Designing a Minibinder for a DUF1064 Domain-Containing Protein

This site on a DUF1064 domain-containing protein poses a mixed chemical problem. Its aromatic and aliphatic side chains favor burial, but they lie among charged and polar groups, which are costly to strip of water unless given new partners. Our binder, an 81-residue miniprotein, has to accommodate both.

Target sequence: MNATEAKFANYLRGLEITGEILWWRHEGIKLQLADNTTLNVDFNVMYADGLLVMIDVKGAKAIIEEDAKVKMKVAAEQFPFVFRYAFPRQKKDGGGWIIEEI

Starting binder: MKNKIDSIIQILENLIEPFKEEDSPEAKEILKKLEDLLEKFKKKKKNGESIDKELIREYGFAIVESFKFFKAEFPFLNIEQ

Here is the predicted structure of the unmutated complex.
């Protein structure tokens, strides 16, 4: 787990305490997209309404590689989960996390 | 070729297998929930019916319940297409 992911895990722990999420796991689910192609999403999160969400954490939006975008989009079309990206919001803009739908 | 309902069915079949070897009442209860869900999704696939949000929520809860039962000993769920 890198430093950005560790910060996101702490954020999730806070959401779990408030009851906004019911469960989370770091890299708990691997998805096979094709014979030699897998996607290991950084976090698996169950929200209070029962929605199971796969969240990939990036240090900034501009860092997302095109290959990573393709894998997430393919997964979102093949699997019954919701897929999102998470980025740190800059401190000058209020901090916290920006969560975007795929 | 593969779609979301096929993925749901495959995941349920994969989750069911390790529960078949558990003897505890808790494992048998979870197994029954997984088997009931599998039957529901197979019927919807056979009939060409759409999947409602309530079923997707039941599915999500069943996955999480399965992870909680095996605790950290089952850290990865391989979902094959």
């Amino acid at each position: 787990m890198n430093a950005t992911e560790a910060k996101f895990a702490n954020y999730l722990r806070g959401l779990e305490i408030t009851g906004e999420i019911l469960w989370w796991r770091h890299e708990g689910i691997k998805l096979q997209l094709a014979d030699n192609t897998t996607l290991n999403v950084d976090f698996n999160v169950m929200y209070a309404d029962g929605l199971l969400v796969m969240i990939d954490v990036k240090g900034a939006k501009a860092i997302i590689e095109e290959d990573a975008k393709v894998k997430m989009k393919v997964a979102a079309e093949q699997f019954p989960f919701v897929f999102r990206y998470a980025f740190p919001r800059q401190k000058k803009d209020g901090g916290g996390w920006i969560i975007e739908e795929i | 070729m593969k779609n979301k309902i096929d993925s749901i069915i495959q995941i349920l079949e994969n989750l069911i297998e390790p529960f078949k070897e558990e003897d505890s009442p808790e494992a048998k209860e979870i197994l029954k929930k997984l088997e009931d869900l599998l039957e529901k999704f197979k019927k919807k696939k056979k009939n060409g019916e759409s999947i409602d949000k309530e079923l997707i929520r039941e599915y999500g809860f069943a996955i999480v319940e399965s992870f909680k039962f095996f605790k950290a000993e089952f850290p990865f769920l391989n979902i094959e297409q």

All structures here are predicted, and the verdicts on binding are computed from them, not measured. Each mutant is built on the best design so far, the current lead, and compared with it. Swaps are always in the binder.

1. We swap Tyr59 to Arg and Phe67 to Leu, both in helix 3. Tyr59 rests on target Pro80 and Phe81, and Phe67 on target Trp23, Gly28 and Ile29. With these swaps, the complex is predicted to be far less stable. No reliable pose emerges. Losing aromatic packing is a plausible cause, but we cannot divide the blame.

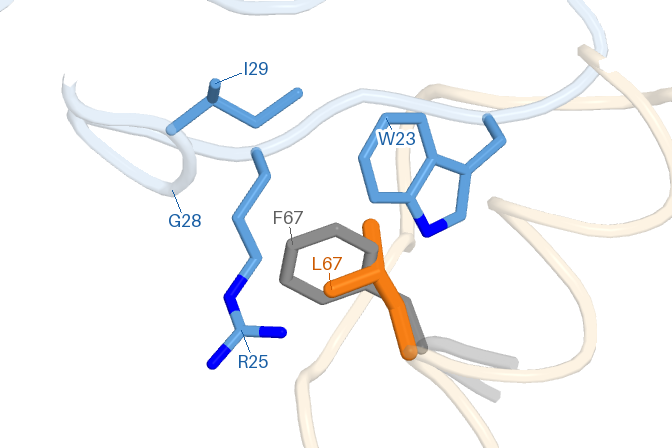
Phe67 to Leu, overlaid on the earlier pose near Trp23, Arg25, Gly28 and Ile29, with the old side chain gray, the new one orange and target residues blue. Dashes in these pictures mark polar contacts in a single prediction; a bond that most other predictions lack is treated as absent in the text.

2. We swap Pro75 to Leu in the binder's strand, where the proline makes no consistent target contact. The binder is now expected to bind more readily, and this becomes the current lead. The Leu75 backbone hydrogen-bonds to the backbone of target Gly28 and Lys30, and binder Phe74 settles against the same residues. Proline has no amide hydrogen to donate, so replacing it probably lets the strands pair.

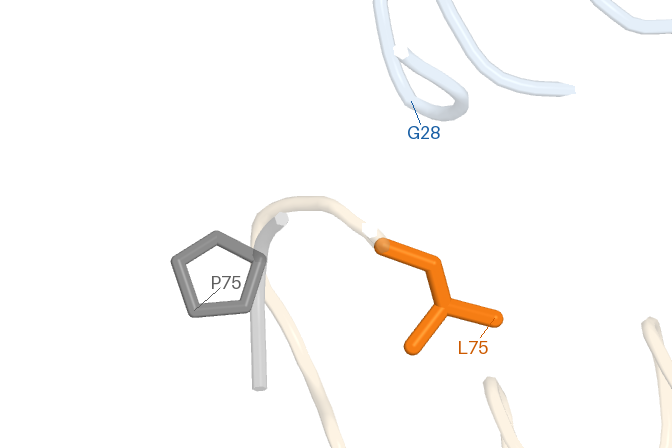
Pro75 to Leu beside target Gly28, with the old binder overlaid on the new pose.

3. We swap Asn78 to Tyr, at a loop position touching target Gln32. Against the current lead, this mutant is a roughly equivalent binder in the model, and it is not kept. Tyrosine also touches Gln32, so the ring apparently finds nothing more to use.

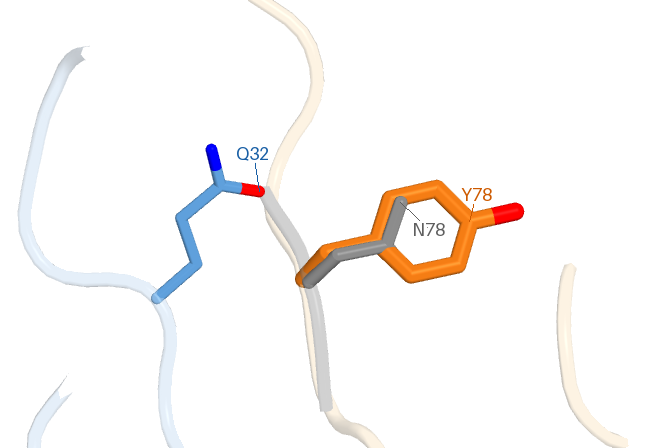
Asn78 to Tyr next to target Gln32.

4. We swap Leu75 to Arg, at the residue whose backbone pairs with target Gly28 and Lys30. Computed affinity falls far below that of the current lead. The complex has no dependable pose. Arginine can make the same backbone hydrogen bonds, so the contacts do not explain this result.

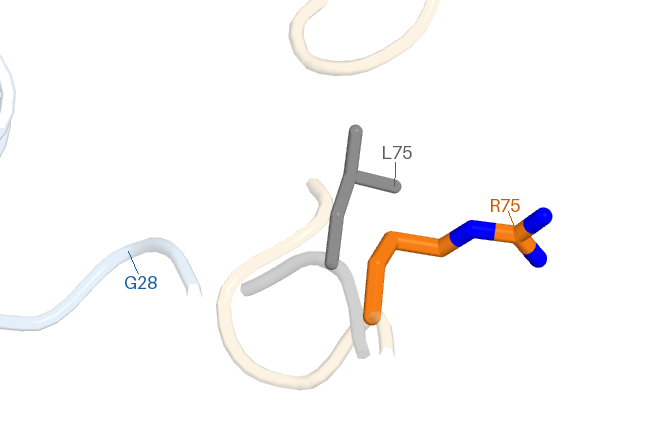
Leu75 to Arg near target Gly28.

5. We swap Lys4 to Arg, Phe61 to Leu and Asn78 to Asp. Lys4, in helix 1, hydrogen-bonds to the target's Ala76 backbone and lies along Glu77 to Phe79. Phe61 covers target Leu22, Met46 and Gly50, while Asn78 touches Gln32. The prediction is a worse binder. Arg4 bonds to the Ala76 and Phe79 backbone but loses the packing, Leu61 reaches only Met46, and Asp78 stays on Gln32. Thinner packing may contribute, though no swap is isolated.

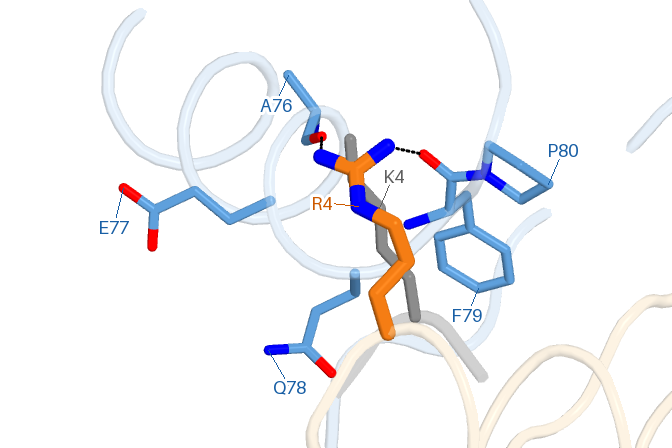
Lys4 to Arg beside target Ala76 through Pro80.

6. We swap Tyr59 to Phe and Ile63 to Met. Tyr59 sits on target Pro80 and Phe81, and Ile63 on Leu52. Together they raise predicted affinity, giving a new lead. Phe59 keeps Pro80, while Met63 spans Leu52 and Phe81. Flexible methionine may fit this nonpolar patch better, or shedding the tyrosine hydroxyl may ease burial.

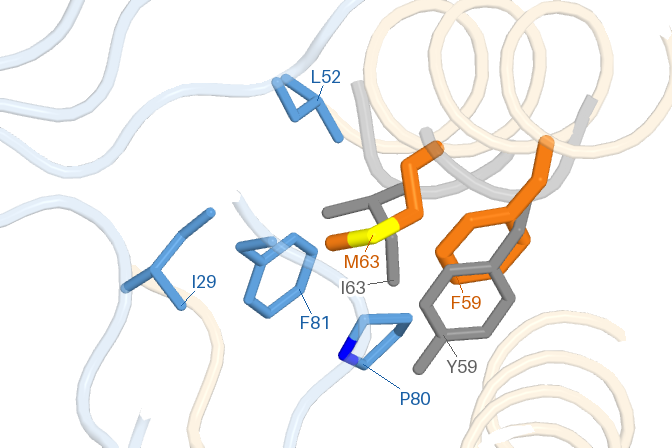
Ile63 to Met and Tyr59 to Phe among target Ile29, Leu52, Pro80 and Phe81.

7. We swap Ile8 to Met and Leu77 to Arg. Ile8 touches target Pro80. Leu77 nestles against target Ile29, Leu31 and Phe81, and its backbone pairs with Lys30 and Gln32. The modelled complex becomes less stable. Met8 retains Pro80, but Arg77 merely touches Gln32, losing both the nonpolar contacts and the pairing. A charge is probably ill suited to that greasy site, although Met8 may share the blame.

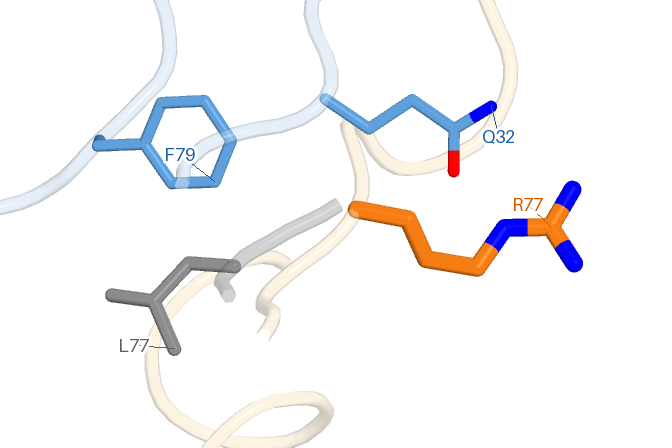
Leu77 to Arg near target Gln32 and Phe79, with the old binder overlaid on the new pose.

8. We swap Lys4 to Arg, Ile11 to Val and Val64 to Thr. Lys4 engages target Ala76, Glu77 and Phe79, Ile11 touches Pro80, and Val64 lies on Trp23 and Met46. The binder is expected to bind far less readily. Arg4 only grazes Pro80, Val11 keeps its contact, and Thr64 loses Met46. The salt bridge from binder Arg57 to target Asp49 also disappears. Weakened contacts from both helices may add up.

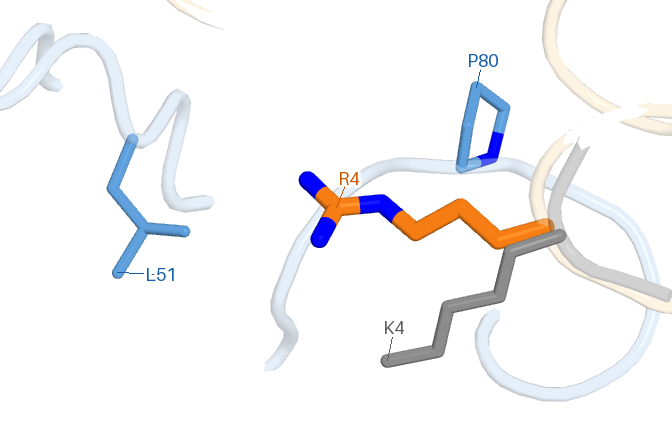
Lys4 to Arg near target Leu51 and Pro80, with the old binder overlaid on the new pose.

9. We swap Asn3 to Pro, Ser7 to Thr and Phe76 to Glu. Asn3 has no regular partner, Ser7 hydrogen-bonds to the target's Gln78 backbone, and Phe76 leans on target Lys30 and Gln32. This mutant is a stronger predicted binder and becomes the current lead. Thr7 keeps the hydrogen bond and adds packing on Phe79, Glu76 lies against Lys30, and Pro3 stays clear of the target. Threonine's methyl group, an acid near lysine, or a proline steadying the start of helix 1 could each help.

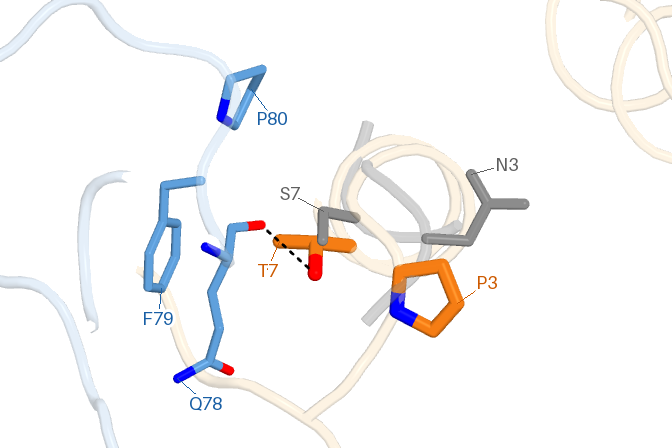
Ser7 to Thr and Asn3 to Pro near target Gln78, Phe79 and Pro80.

10. We swap Lys68 to Pro, Leu77 to Phe and Asn78 to Thr. Lys68 lies on target Trp23, Leu77 on Ile29, Leu31 and Phe81, and Asn78 on Gln32. Computed affinity drops steeply. Pro68 leaves Trp23, and Phe77 keeps the strand pairing but loses Phe81. Thr78 gains a hydrogen bond to Gln32, while binder Ile79 loses one. Proline may distort helix 3, and the ring at 77 may fit poorly.

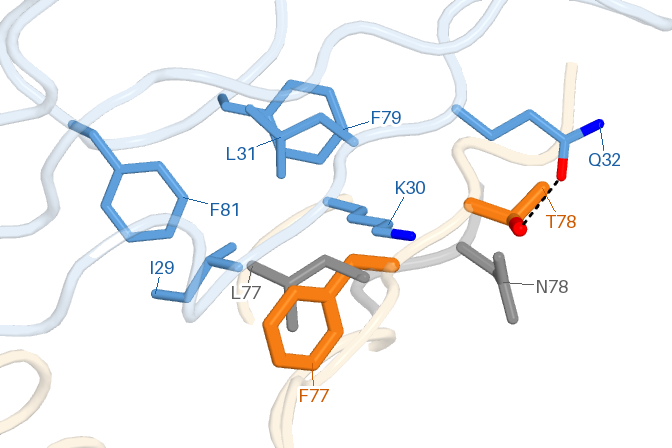
Leu77 to Phe and Asn78 to Thr beside target Ile29 through Gln32, Phe79 and Phe81.

11. We swap Ile8 to Trp, where helix 1 meets target Pro80. The model points to a worse binder. Trp8 still touches Pro80, but binder Lys4 loses its hydrogen bond to target Ala76 and its contact with Gln78. The bulky indole probably nudges the helix out of place.

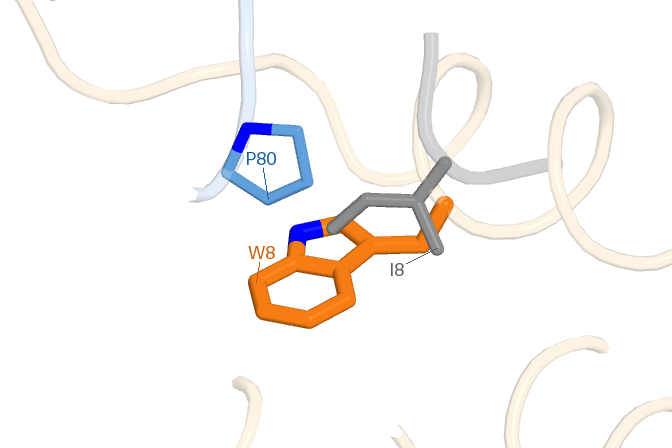
Ile8 to Trp against target Pro80.

12. We swap Ala72 to Gly and Phe74 to Glu, in the loop before the strand. Ala72 has no steady partner, while Phe74 covers target Gly28 and Lys30. The pair sharply lowers predicted affinity. Gly72 brushes target Arg25. Glu74 keeps Lys30 and hydrogen-bonds to Asn40, but leaves Gly28, as does binder Phe67. A polar bond may be poor compensation for a flat ring over glycine, and Gly72 may loosen the loop.

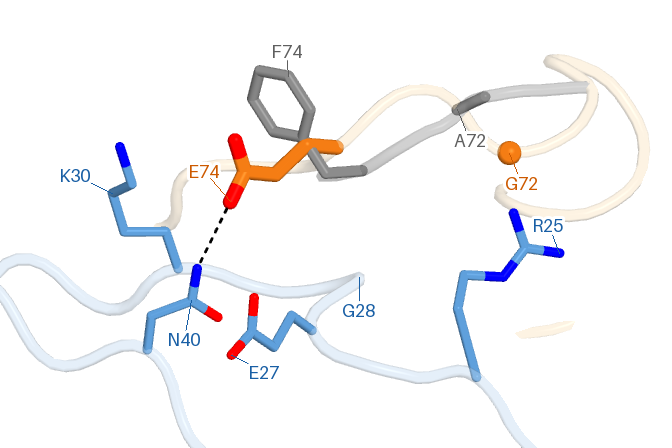
Phe74 to Glu and Ala72 to Gly near target Arg25, Glu27, Gly28, Lys30 and Asn40.

13. We swap Met63 to Ala, Val64 to Leu and Glu76 to Met. Met63 spans target Leu52 and Phe81, Val64 touches Trp23 and Met46, and Glu76 touches Lys30. The complex is predicted to be much less stable. Leu64 and Met76 keep the same partners, but Ala63 reaches none. A gap over the nonpolar patch is a likely cause, though the other swaps may also cost something.

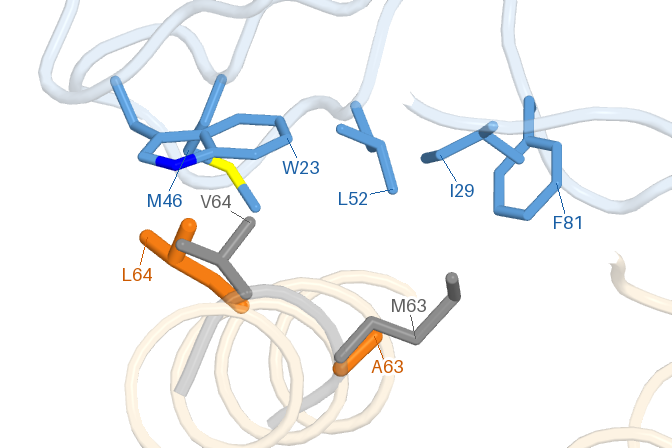
Val64 to Leu and Met63 to Ala among target Trp23, Ile29, Met46, Leu52 and Phe81.

14. We swap Lys4 to Arg and Phe67 to Trp. Lys4 runs along target Ala76 to Phe79, and Phe67 lies on Trp23, Arg25 and Gly28. The binder is expected to bind less readily. Arg4 adds backbone hydrogen bonds to Glu77 and Phe79, but Trp67 loses Gly28, and binder Ile79 lets go of target Gln32. The larger ring may disturb the neighboring strand, although Arg4 has now appeared in several losing mutants.

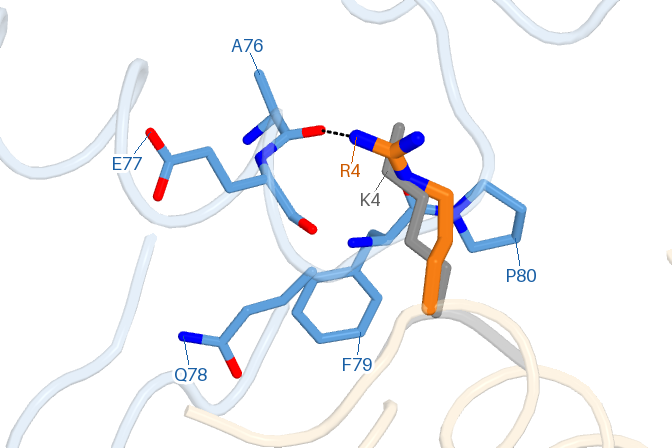
Lys4 to Arg alongside target Ala76 through Pro80.

15. We swap Phe59 to Trp and Leu77 to His. Phe59 rests on target Pro80 and Phe81. Leu77 contacts Ile29, Leu31 and Phe81 while pairing with the target strand. This mutant is a far weaker binder in the model. Trp59 keeps both partners, whereas His77 holds on to nothing. That casts suspicion on position 77, again without isolating it.

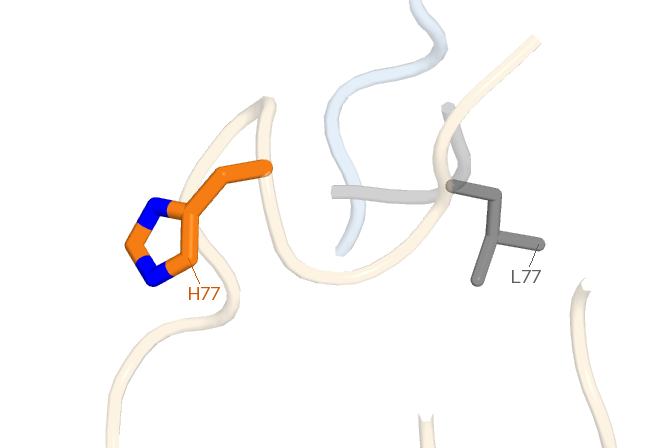
Leu77 to His, with the old binder overlaid on the new pose and no target residue close enough to draw.

16. We swap Phe61 to Val, where the ring lies on target Met46, Asp49 and Gly50. Computed affinity is on par with the current lead, which we retain. Val61 only skims Met46 and Gly50, while binder Val64 picks up target Leu52. The ring seems dispensable, so the smaller side chain at 61 may not have been the trouble in mutant 5.

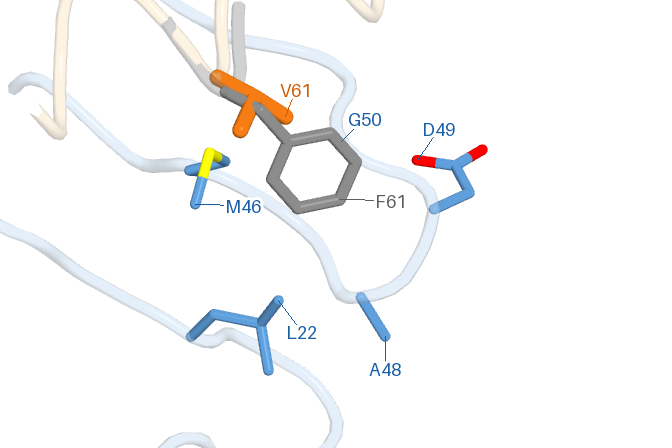
Phe61 to Val near target Leu22, Met46, Ala48, Asp49 and Gly50.

17. We swap Phe67 to Pro, at the position facing target Trp23, Arg25 and Gly28. The prediction is a much worse binder. Pro67 makes no lasting contact, and even helix 1 loses some packing on target Gln78 and Phe79. Proline removes the aromatic surface and probably disrupts helix 3 as well.

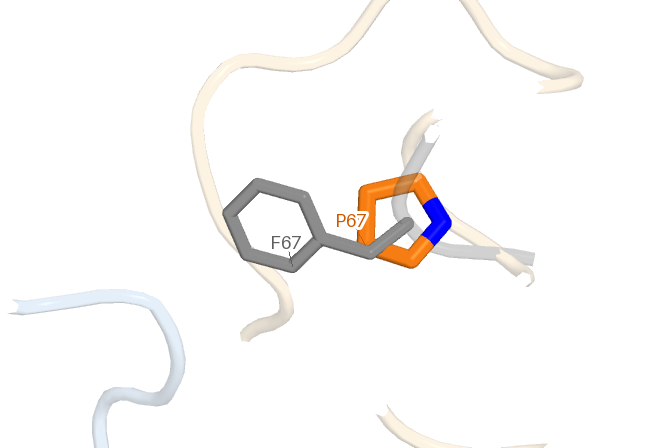
Phe67 to Pro, with the old binder overlaid on the new pose and no target residue within drawing range.

18. We swap Leu75 to Arg and Glu76 to Gln. The Leu75 backbone pairs with target Gly28 and Lys30, and Glu76 touches Lys30. Predicted affinity is essentially unchanged, and the current lead stands. Both new residues preserve those contacts. Arg75 was very costly in mutant 4, so its effect seems to depend on the surrounding sequence, in a way the contacts do not reveal.

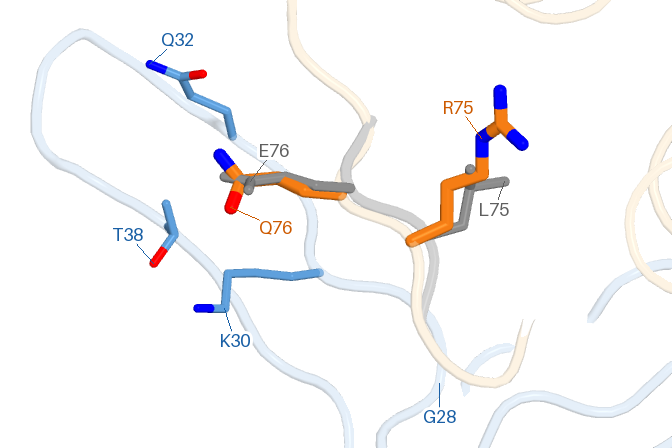
Leu75 to Arg and Glu76 to Gln beside target Gly28, Lys30, Gln32 and Thr38.

The best design overall is mutant 9, which is predicted to bind far better than the starting protein. It carries Leu75 from mutant 2, Phe59 and Met63 from mutant 6, and its own Pro3, Thr7 and Glu76.

Final binder: MKPKIDTIIQILENLIEPFKEEDSPEAKEILKKLEDLLEKFKKKKKNGESIDKELIREFGFAMVESFKFFKAEFLELNIEQ

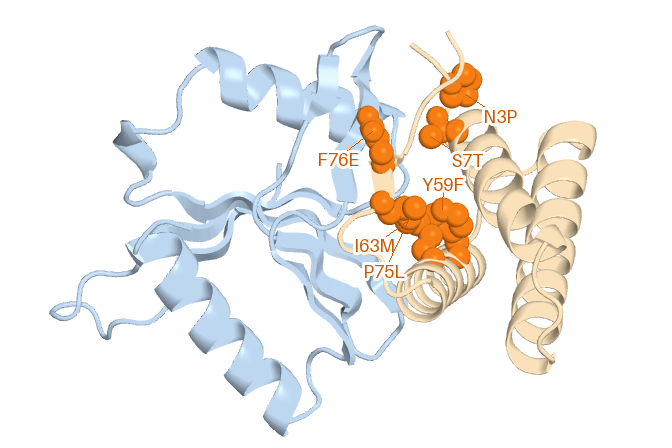
The final complex, with the target pale blue, the binder pale orange and the changed side chains as orange spheres.

For this target, the predictions favor a binder strand whose backbone pairs with target Gly28, Lys30 and Gln32. That calls for a free amide hydrogen at binder position 75, where leucine serves well and arginine is tolerated only in some settings. They also favor nonpolar side chains of the right size: Leu77 against target Ile29, Leu31 and Phe81, Met63 across Leu52 and Phe81, and Val64 on Trp23 and Met46. Flat rings suit binder positions 59, over target Pro80 and Phe81, 67, beside Trp23, and 74, over Gly28. On helix 1, Lys4 and Thr7 hydrogen-bond to the target backbone, while a modest Ile8 meets Pro80. Positions 61, 76 and 78 appear more forgiving.

The clearest things to avoid are proline at 67 or 75 and tryptophan at 8. Evidence from combined swaps also argues against arginine at 4, alanine at 63, proline at 68, an acid at 74, and polar or bulkier residues at 77. Across these predictions, extra hydrogen bonds do not rescue a mutant that gives up close packing.